The target is killer suppression protein HigA from Tannerella.

Target sequence: MHLFFANSQLEKLCTSHERAVKKYGARCADILFYRLMQMEEAKDLVELSQQAGRFHSLAGNRKGQWACSLLGGLRLIFVPGAHGEMVLKEITAPYLTITEITDYHH

Starting antibody Fv, with VH and VL each numbered sequentially: VH: EVQLVQSGAEVKKPGASVKVSCKASGYTFTRSIFHWVRQAPGQGLEWIGGIRLFVGRTVYRRKFQGRVTMTADTSTSTVYMELSSLRSEDTAVYYCAREKTKPTLNVWGQGTLVTVSS VL: DVQVTQSPSSLSASVGDRVTITCRSSQSVDEDDLDIILSWYLHKPGKAPQLLIYETSKRESGVPDRFSGSGSGTDFTLTISSLQPEDFATYYCMQSDITTATFGQGTKVEIK

Predicted structure:
Amino acid sequence: MHLFFANSQLEKLCTSHERAVKKYGARCADILFYRLMQMEEAKDLVELSQQAGRFHSLAGNRKGQWACSLLGGLRLIFVPGAHGEMVLKEITAPYLTITEITDYHH
Amino acid sequence: EVQLVQSGAEVKKPGASVKVSCKASGYTFTRSIFHWVRQAPGQGLEWIGGIRLFVGRTVYRRKFQGRVTMTADTSTSTVYMELSSLRSEDTAVYYCAREKTKPTLNVWGQGTLVTVSS
Amino acid sequence: DVQVTQSPSSLSASVGDRVTITCRSSQSVDEDDLDIILSWYLHKPGKAPQLLIYETSKRESGVPDRFSGSGSGTDFTLTISSLQPEDFATYYCMQSDITTATFGQGTKVEIK
């Protein structure tokens, strides 16, 4: 799938391994870039959800969002669709937008 | 179908360097992770290191740190492993192998025999 | 460094025998969250190694169903339910993550 980024900070972190290492450490940066590779290689969210890394849809106040695991409690959050276009029609969208890197568990 | 074709056998003297090539076909090269594995006579498989083309990053087993360099040429879909300061114990068959979305070696080259002798 | 130990180092068996090879890793496998996985390979002289089992128990495409993998944590097993003539080879477990990989020392399965 093709990847888009919600803001320039996320784009810099997700396109520069060095910057990701500075912010998250080497191990987490390696996992982040592995997740990005999985997302680019998968044809759709069905295929992606079957891979390691706990790719799954979110519920509650994050309904319509998806997550996968990084190191520890960190999660990579994304939505189906390109910049400015939210395609919630099905999990067949060819685009993903990275929206957040966050720790759910405090 | 993905194939990995390696360069031919090499004979080297101690202290020399060797550069083995591995050409990939039938696949998106820039999204792949390639590994190098060797087997010395009478020994088991030994992981040397890997190169992650998506980020241009290499990781080497500590034993080889400082003697091995892994590079890639995207225009020819070829990865390289260069091993320097060769010793007789570096005599081995060298394999390249590919990983895609799992930390497993699911596609292998045919192997390259490197002989280090006086 | 991760240590991976196989048992036995070699064994002799006949066609039709059930063969069991064990593998122990110094690092716990976590295939869901951490991408720390256990895989099994077959290697014959003059051939490239071949992936048999990934993620502990999943068979690679084209691998016969007589090959099965099991285990969890640090202890794993490859089983060949009925040994065939083409199965005489050396078998390796490999523990890997997205950064590094470590092979066991190998188990040579020889004809009795």

All structures and outcomes described here are computational predictions that have not been tested by experiment.

## Step 1: VH R31N

Should the binder carry VH R31N, its affinity is predicted to rise. In CDR-H1, VH Arg31 only grazes Met37, Glu40 and Glu41 on a target helix, whereas asparagine rests against Glu41 and hydrogen-bonds to it. A short amide apparently fits here better than a long, flexible cation, despite the nearby acids. VL Asp33 and VL Leu34 also gain backbone hydrogen bonds to the target. This variant becomes the incumbent, the design on which further substitutions are made.

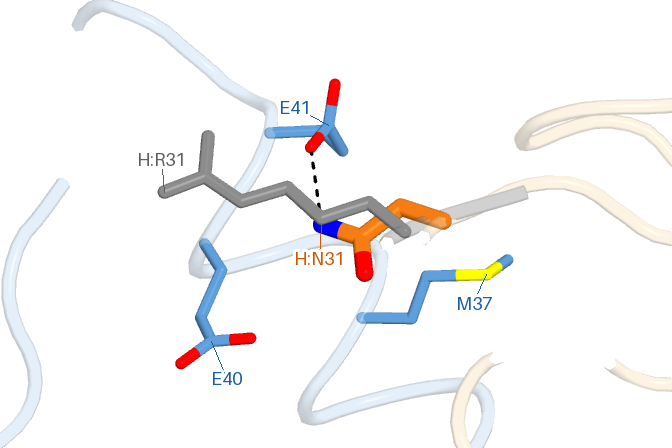
VH R31N beside target Met37, Glu40 and Glu41, with the old side chain gray, the new one orange and target residues blue. Only one of the repeated predictions is pictured each time, with dashes for its possible hydrogen bonds; the text follows the consensus of the predictions, so the two can differ.

## Step 2: VH K100S

With VH K100S, the binder is expected to bind about as tightly as the incumbent. This CDR-H3 position exchanges packing and a salt bridge with target Glu41 for a backbone hydrogen bond to target Tyr34. VH Arg98 now pairs with Glu41, which may offset the loss. Lysine is retained.

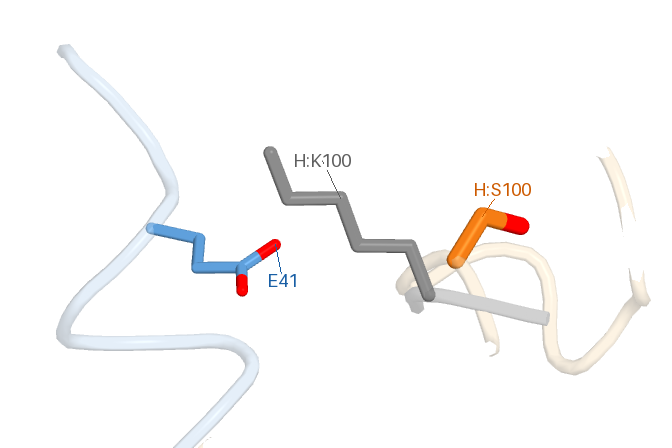
VH K100S beside target Glu41.

## Step 3: VH K102M

According to the prediction, VH K102M makes the binder neither appreciably better nor worse at holding the target. Both residues hydrogen-bond to target Tyr34 through the CDR-H3 backbone, which suggests that the charge is dispensable. Some CDR-L1 hydrogen bonds disappear without evident cost, and the incumbent stands.

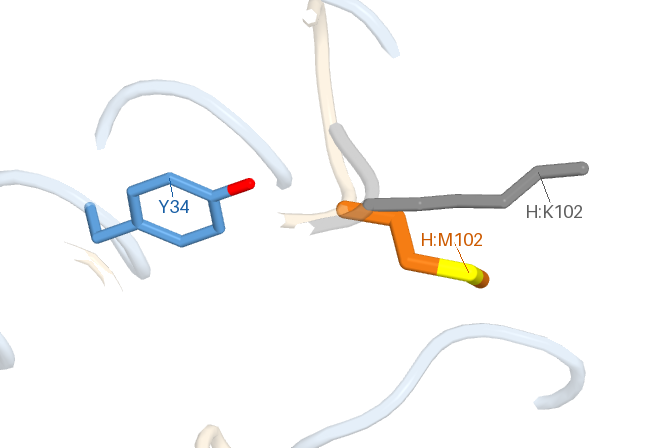
VH K102M beside target Tyr34.

## Step 4: VH N31G

Relative to the incumbent, VH N31G weakens the modelled association. Glycine has no side chain to reproduce the packing and hydrogen bond of asparagine with target Glu41, and it may loosen CDR-H1. This reading is tentative because the variant cannot be placed reliably on the target. Asparagine stays.

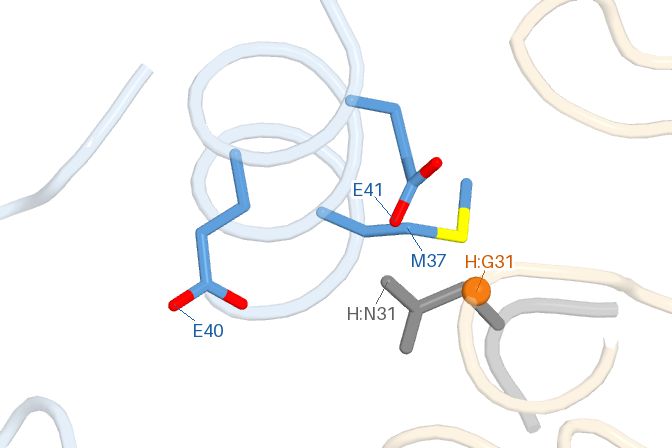
VH N31G with target Met37, Glu40 and Glu41.

## Step 5: VH R52K

The net prediction for VH R52K is essentially unchanged binding. In CDR-H2, VH Arg52 lies against target Asp30 and forms a salt bridge with it. Lysine keeps only the bridge, so the extra packing seems to matter little. The substitution is not adopted.

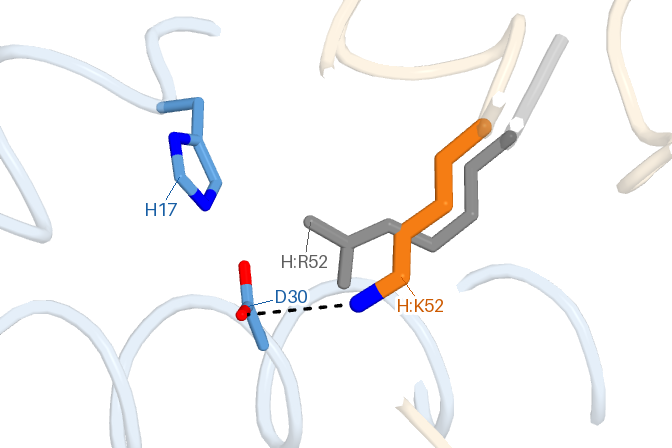
VH R52K near target His17 and Asp30.

## Step 6: VH T101Y

As long as VH T101Y is included, the binder is expected to underperform the incumbent. VH Thr101 in CDR-H3 fits against target Gln38 and Glu41 while its backbone hydrogen-bonds to target Tyr34. Tyrosine gives up these contacts to lean on target Gln51, probably because its ring is too large to sit close to the helix. Threonine is kept.

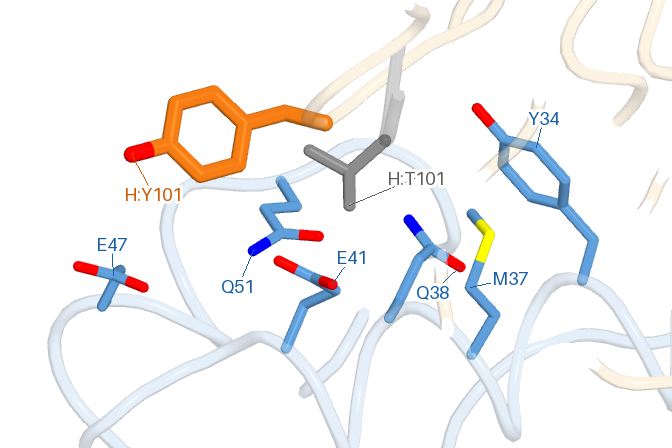
VH T101Y among target Tyr34, Gln38, Glu41 and Gln51.

## Step 7: VL D35Y

Should the binder carry VL D35Y, its computed affinity rises. VL Asp35 in CDR-L1 forms a salt bridge with target Arg35. Tyrosine instead packs against target Ile31, Leu70 and Leu71, hydrogen-bonds to the backbone of target Leu70 and Gly72, and bonds through its own backbone to target Arg27. Covering a nonpolar patch while still making polar contacts plausibly outweighs the lost ion pair. The substitution is carried forward.

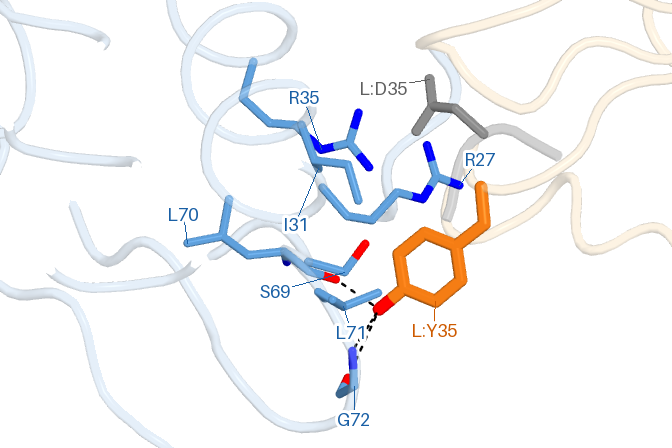
VL D35Y with target Arg27, Ile31, Arg35, Leu70, Leu71 and Gly72.

## Step 8: VH K102W

With VH K102W, the binder is expected to bind far less tightly. The backbone hydrogen bond to target Tyr34 survives, and the indole reaches target Ala52. However, VH Thr101 loses its packing against target Gln38 and Glu41, and VL Asp32 its backbone bond to target Gly53. Since methionine is tolerated here, bulk is a likelier cause than loss of charge. The incumbent is unchanged.

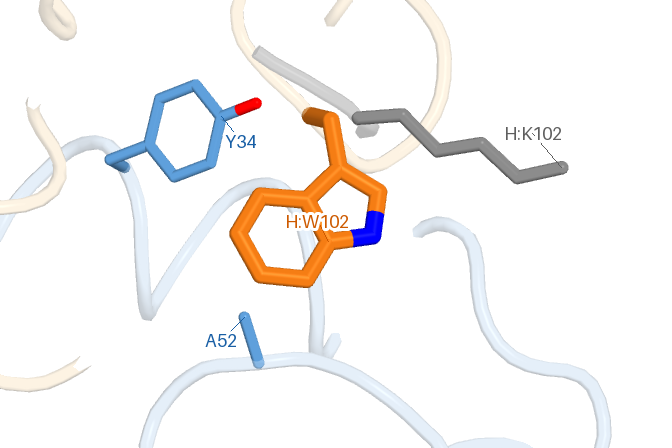
VH K102W beside target Tyr34 and Ala52.

## Step 9: VH V55I, VL D33S and VL I98R

According to the prediction, VH V55I, VL D33S and VL I98R together make the binder much worse at holding the target. In the incumbent, VH Val55 (CDR-H2) contacts target His17 and Phe33, VL Asp33 (CDR-L1) bonds to target Arg35, Arg54 and Ser69, and VL Ile98 (CDR-L3) rests on target Tyr34. The variant yields no trustworthy binding geometry. Removing the salt bridge to Arg54 or putting a charge into a packing position could each hurt, but the effects cannot be separated. All three are discarded.

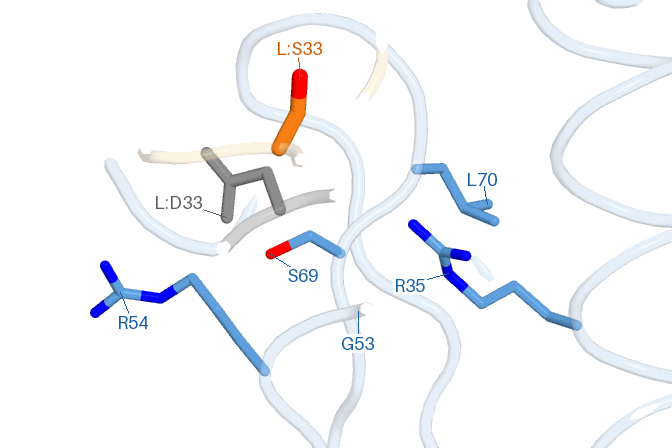
VL D33S with target Arg35, Arg54 and Ser69.

## Step 10: VL I98W

Relative to the incumbent, VL I98W strengthens the predicted association. Isoleucine packs only against target Tyr34, while tryptophan also spans target Arg35, Ala52 and Gly53. The broad ring thus links the helix to a neighbouring loop, which appears to outweigh losses elsewhere, including the contact of VH Ile33 with target Met37. This variant becomes the incumbent.

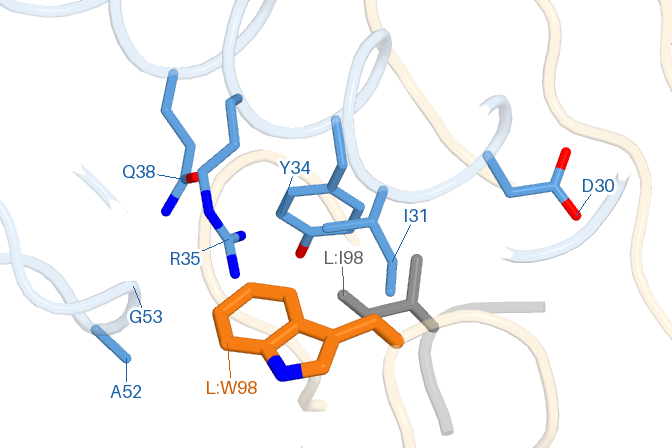
VL I98W among target Tyr34, Arg35, Ala52 and Gly53.

## Step 11: VH F54K

For VH F54K, the computed result is binding largely unaffected. VH Phe54 in CDR-H2 lies against target Phe33 and Met37, whereas lysine forms a salt bridge with target Glu40. VH Arg52 also engages target Asp30 more closely. These gains seem to balance the lost hydrophobic contact, and phenylalanine remains.

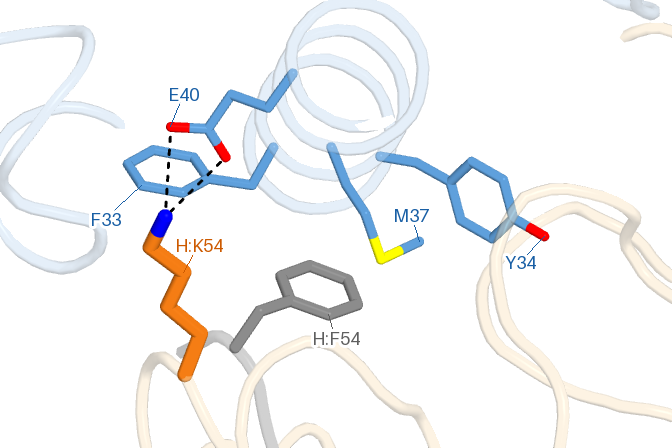
VH F54K near target Phe33, Met37 and Glu40.

## Step 12: VL D97T

As long as VL D97T is included, the binder is predicted to fall far behind the incumbent. VL Asp97 in CDR-L3 packs against target Arg27 and forms a salt bridge that neutral threonine cannot make. That loss may be responsible, although the variant's position on the target is too uncertain to confirm it. Aspartate is retained.

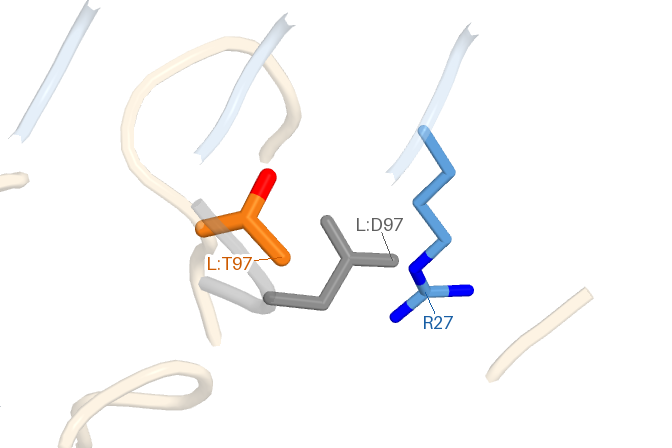
VL D97T beside target Arg27, with the variant superimposed on the earlier design's pose.

## Step 13: VH R52Y, VL I37S and VL T99N

Should the binder carry VH R52Y, VL I37S and VL T99N, its predicted affinity falls sharply. The original residues, in CDR-H2, CDR-L1 and CDR-L3 respectively, only brush the target in the incumbent. The tyrosine and serine make no consistent contact, and the asparagine just skims target Asp30. Packing is lost at VH Arg57, VH Glu99 and VL Trp98, suggesting an indirect effect, but the contacts do not explain so large a fall. The set is rejected.

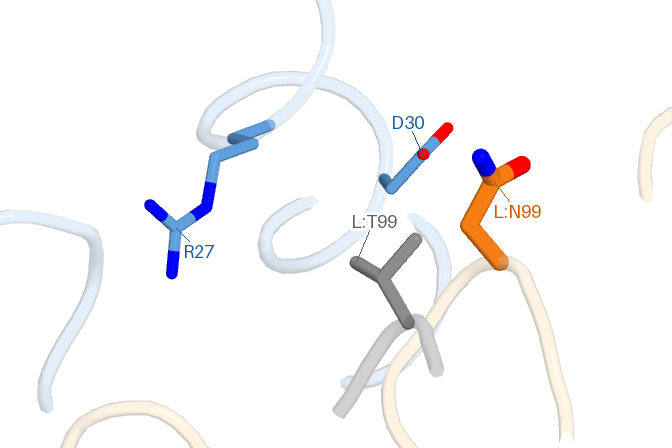
VL T99N near target Arg27 and Asp30.

## Step 14: VH R52M, VH F54Y and VL W98V

With VH R52M, VH F54Y and VL W98V, the binder is expected to bind more tightly. VH Met52 packs against target Phe33 and Met37, where arginine was scarcely engaged. VH Tyr54 keeps the ring's contacts with that pair, extends to target Leu36 and Glu40, and hydrogen-bonds to the latter. VL Val98 gives up the wide reach of tryptophan and settles against target Asp30, Ile31 and Tyr34.

The binder also shifts its position, and CDR-L1 regains backbone hydrogen bonds to target Gly53 and Arg35. Fuller coverage of the helix's nonpolar face is a plausible explanation, though no single substitution can be credited. All three enter the incumbent.

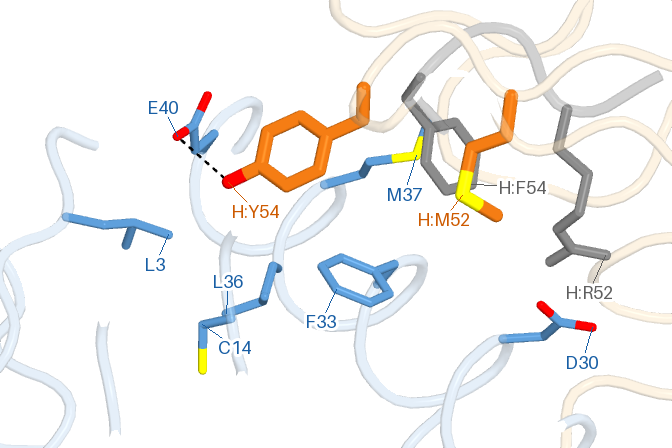
VH F54Y and VH R52M with target Asp30, Phe33, Leu36, Met37 and Glu40.

## Step 15: VH V55I

According to the prediction, VH V55I alone makes the binder worse at holding the target. Both side chains contact target His17 and Phe33, so the local contacts offer no explanation. VL Asp33 loses its salt bridge with target Arg35, perhaps because the added bulk alters how the binder sits. Valine stays.

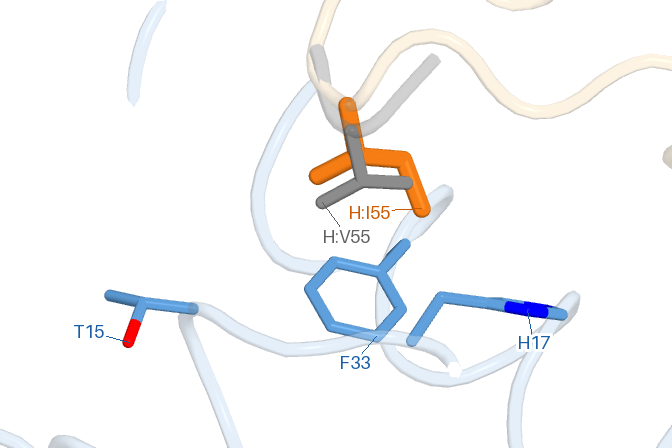
VH V55I near target Thr15, His17 and Phe33.

## Step 16: VL D33Q

Relative to the incumbent, VL D33Q weakens the computed association. Glutamine preserves the hydrogen bond to target Ser69 and the backbone bond to target Arg35, but forfeits the salt bridges with target Arg35 and Arg54. Negative charge therefore seems to matter at this basic site, and aspartate is kept.

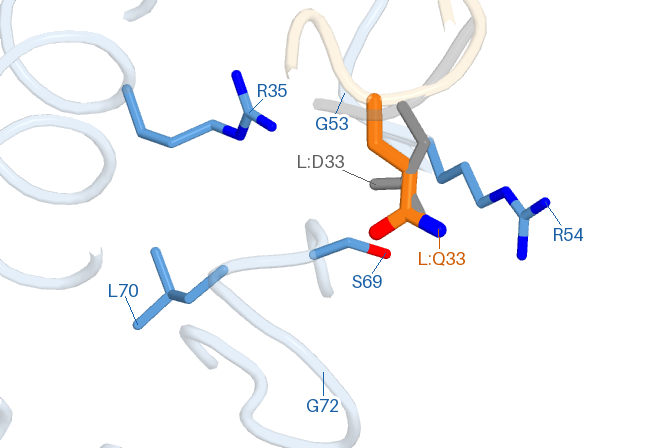
VL D33Q among target Arg35, Arg54 and Ser69.

## Step 17: VL T99R

The net prediction for VL T99R is much poorer binding. Threonine rests against target Asp30, and arginine adds a salt bridge to that contact. Meanwhile, VH Met52 loses target Met37, and VH Tyr54 loses both its contact with target Leu36 and its hydrogen bond to target Glu40. Accommodating the long side chain may pull CDR-H2 away from the helix. The incumbent stands.

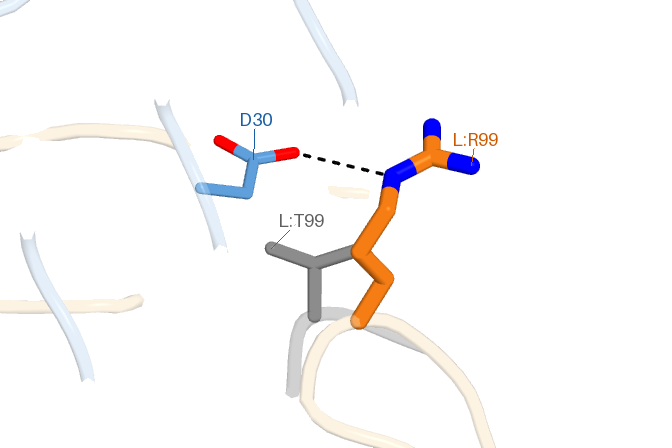
VL T99R beside target Asp30.

## The resulting design

The best design overall comes from step 14 and differs from the start by VH R31N, VH R52M, VH F54Y, VL D35Y and VL I98V. It is predicted to bind far better than the starting Fv, and its interface is modelled with confidence.

Final sequence: VH: EVQLVQSGAEVKKPGASVKVSCKASGYTFTNSIFHWVRQAPGQGLEWIGGIMLYVGRTVYRRKFQGRVTMTADTSTSTVYMELSSLRSEDTAVYYCAREKTKPTLNVWGQGTLVTVSS VL: DVQVTQSPSSLSASVGDRVTITCRSSQSVDEDDLYIILSWYLHKPGKAPQLLIYETSKRESGVPDRFSGSGSGTDFTLTISSLQPEDFATYYCMQSDVTTATFGQGTKVEIK

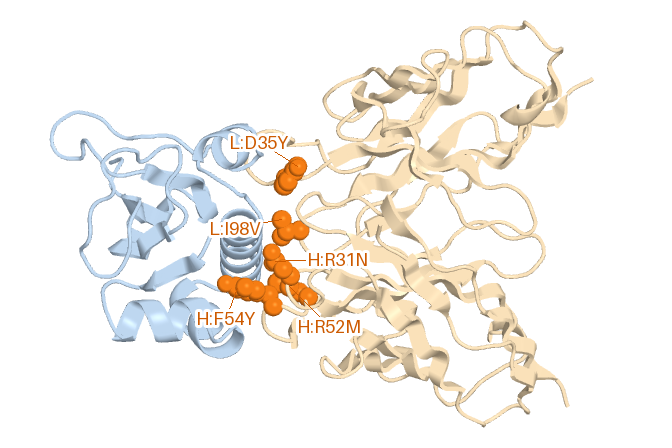
The final complex, with the target pale blue, the binder pale orange and side chains that differ from the start as orange spheres.

The predictions favor a binder that covers the target helix around Phe33, Tyr34 and Met37 with nonpolar and aromatic side chains. VH Ile33, VH Met52, VH Tyr54, VH Val55 and VL Val98 serve this role, along with VL Tyr35, which ends up against target Tyr34 and Ala52. CDR-H3 holds the same target tyrosine through hydrogen bonds, largely from its backbone.

Around this core, the predictions favor hydrogen-bonding side chains at VH 31 and VH 54, facing target Glu41 and Glu40, and an acid at VL 33 for target Arg35 and Arg54. They also favor keeping VL Asp97, although its bridge to target Arg27 is not among the final contacts. Positive charge at VH 100 or VH 102 appears optional.

They disfavor glycine at VH 31, large rings at VH 101 and VH 102, extra bulk at VH 55 and arginine at VL 99. A new contact seems worthwhile only when it costs little of the existing fit along the helix.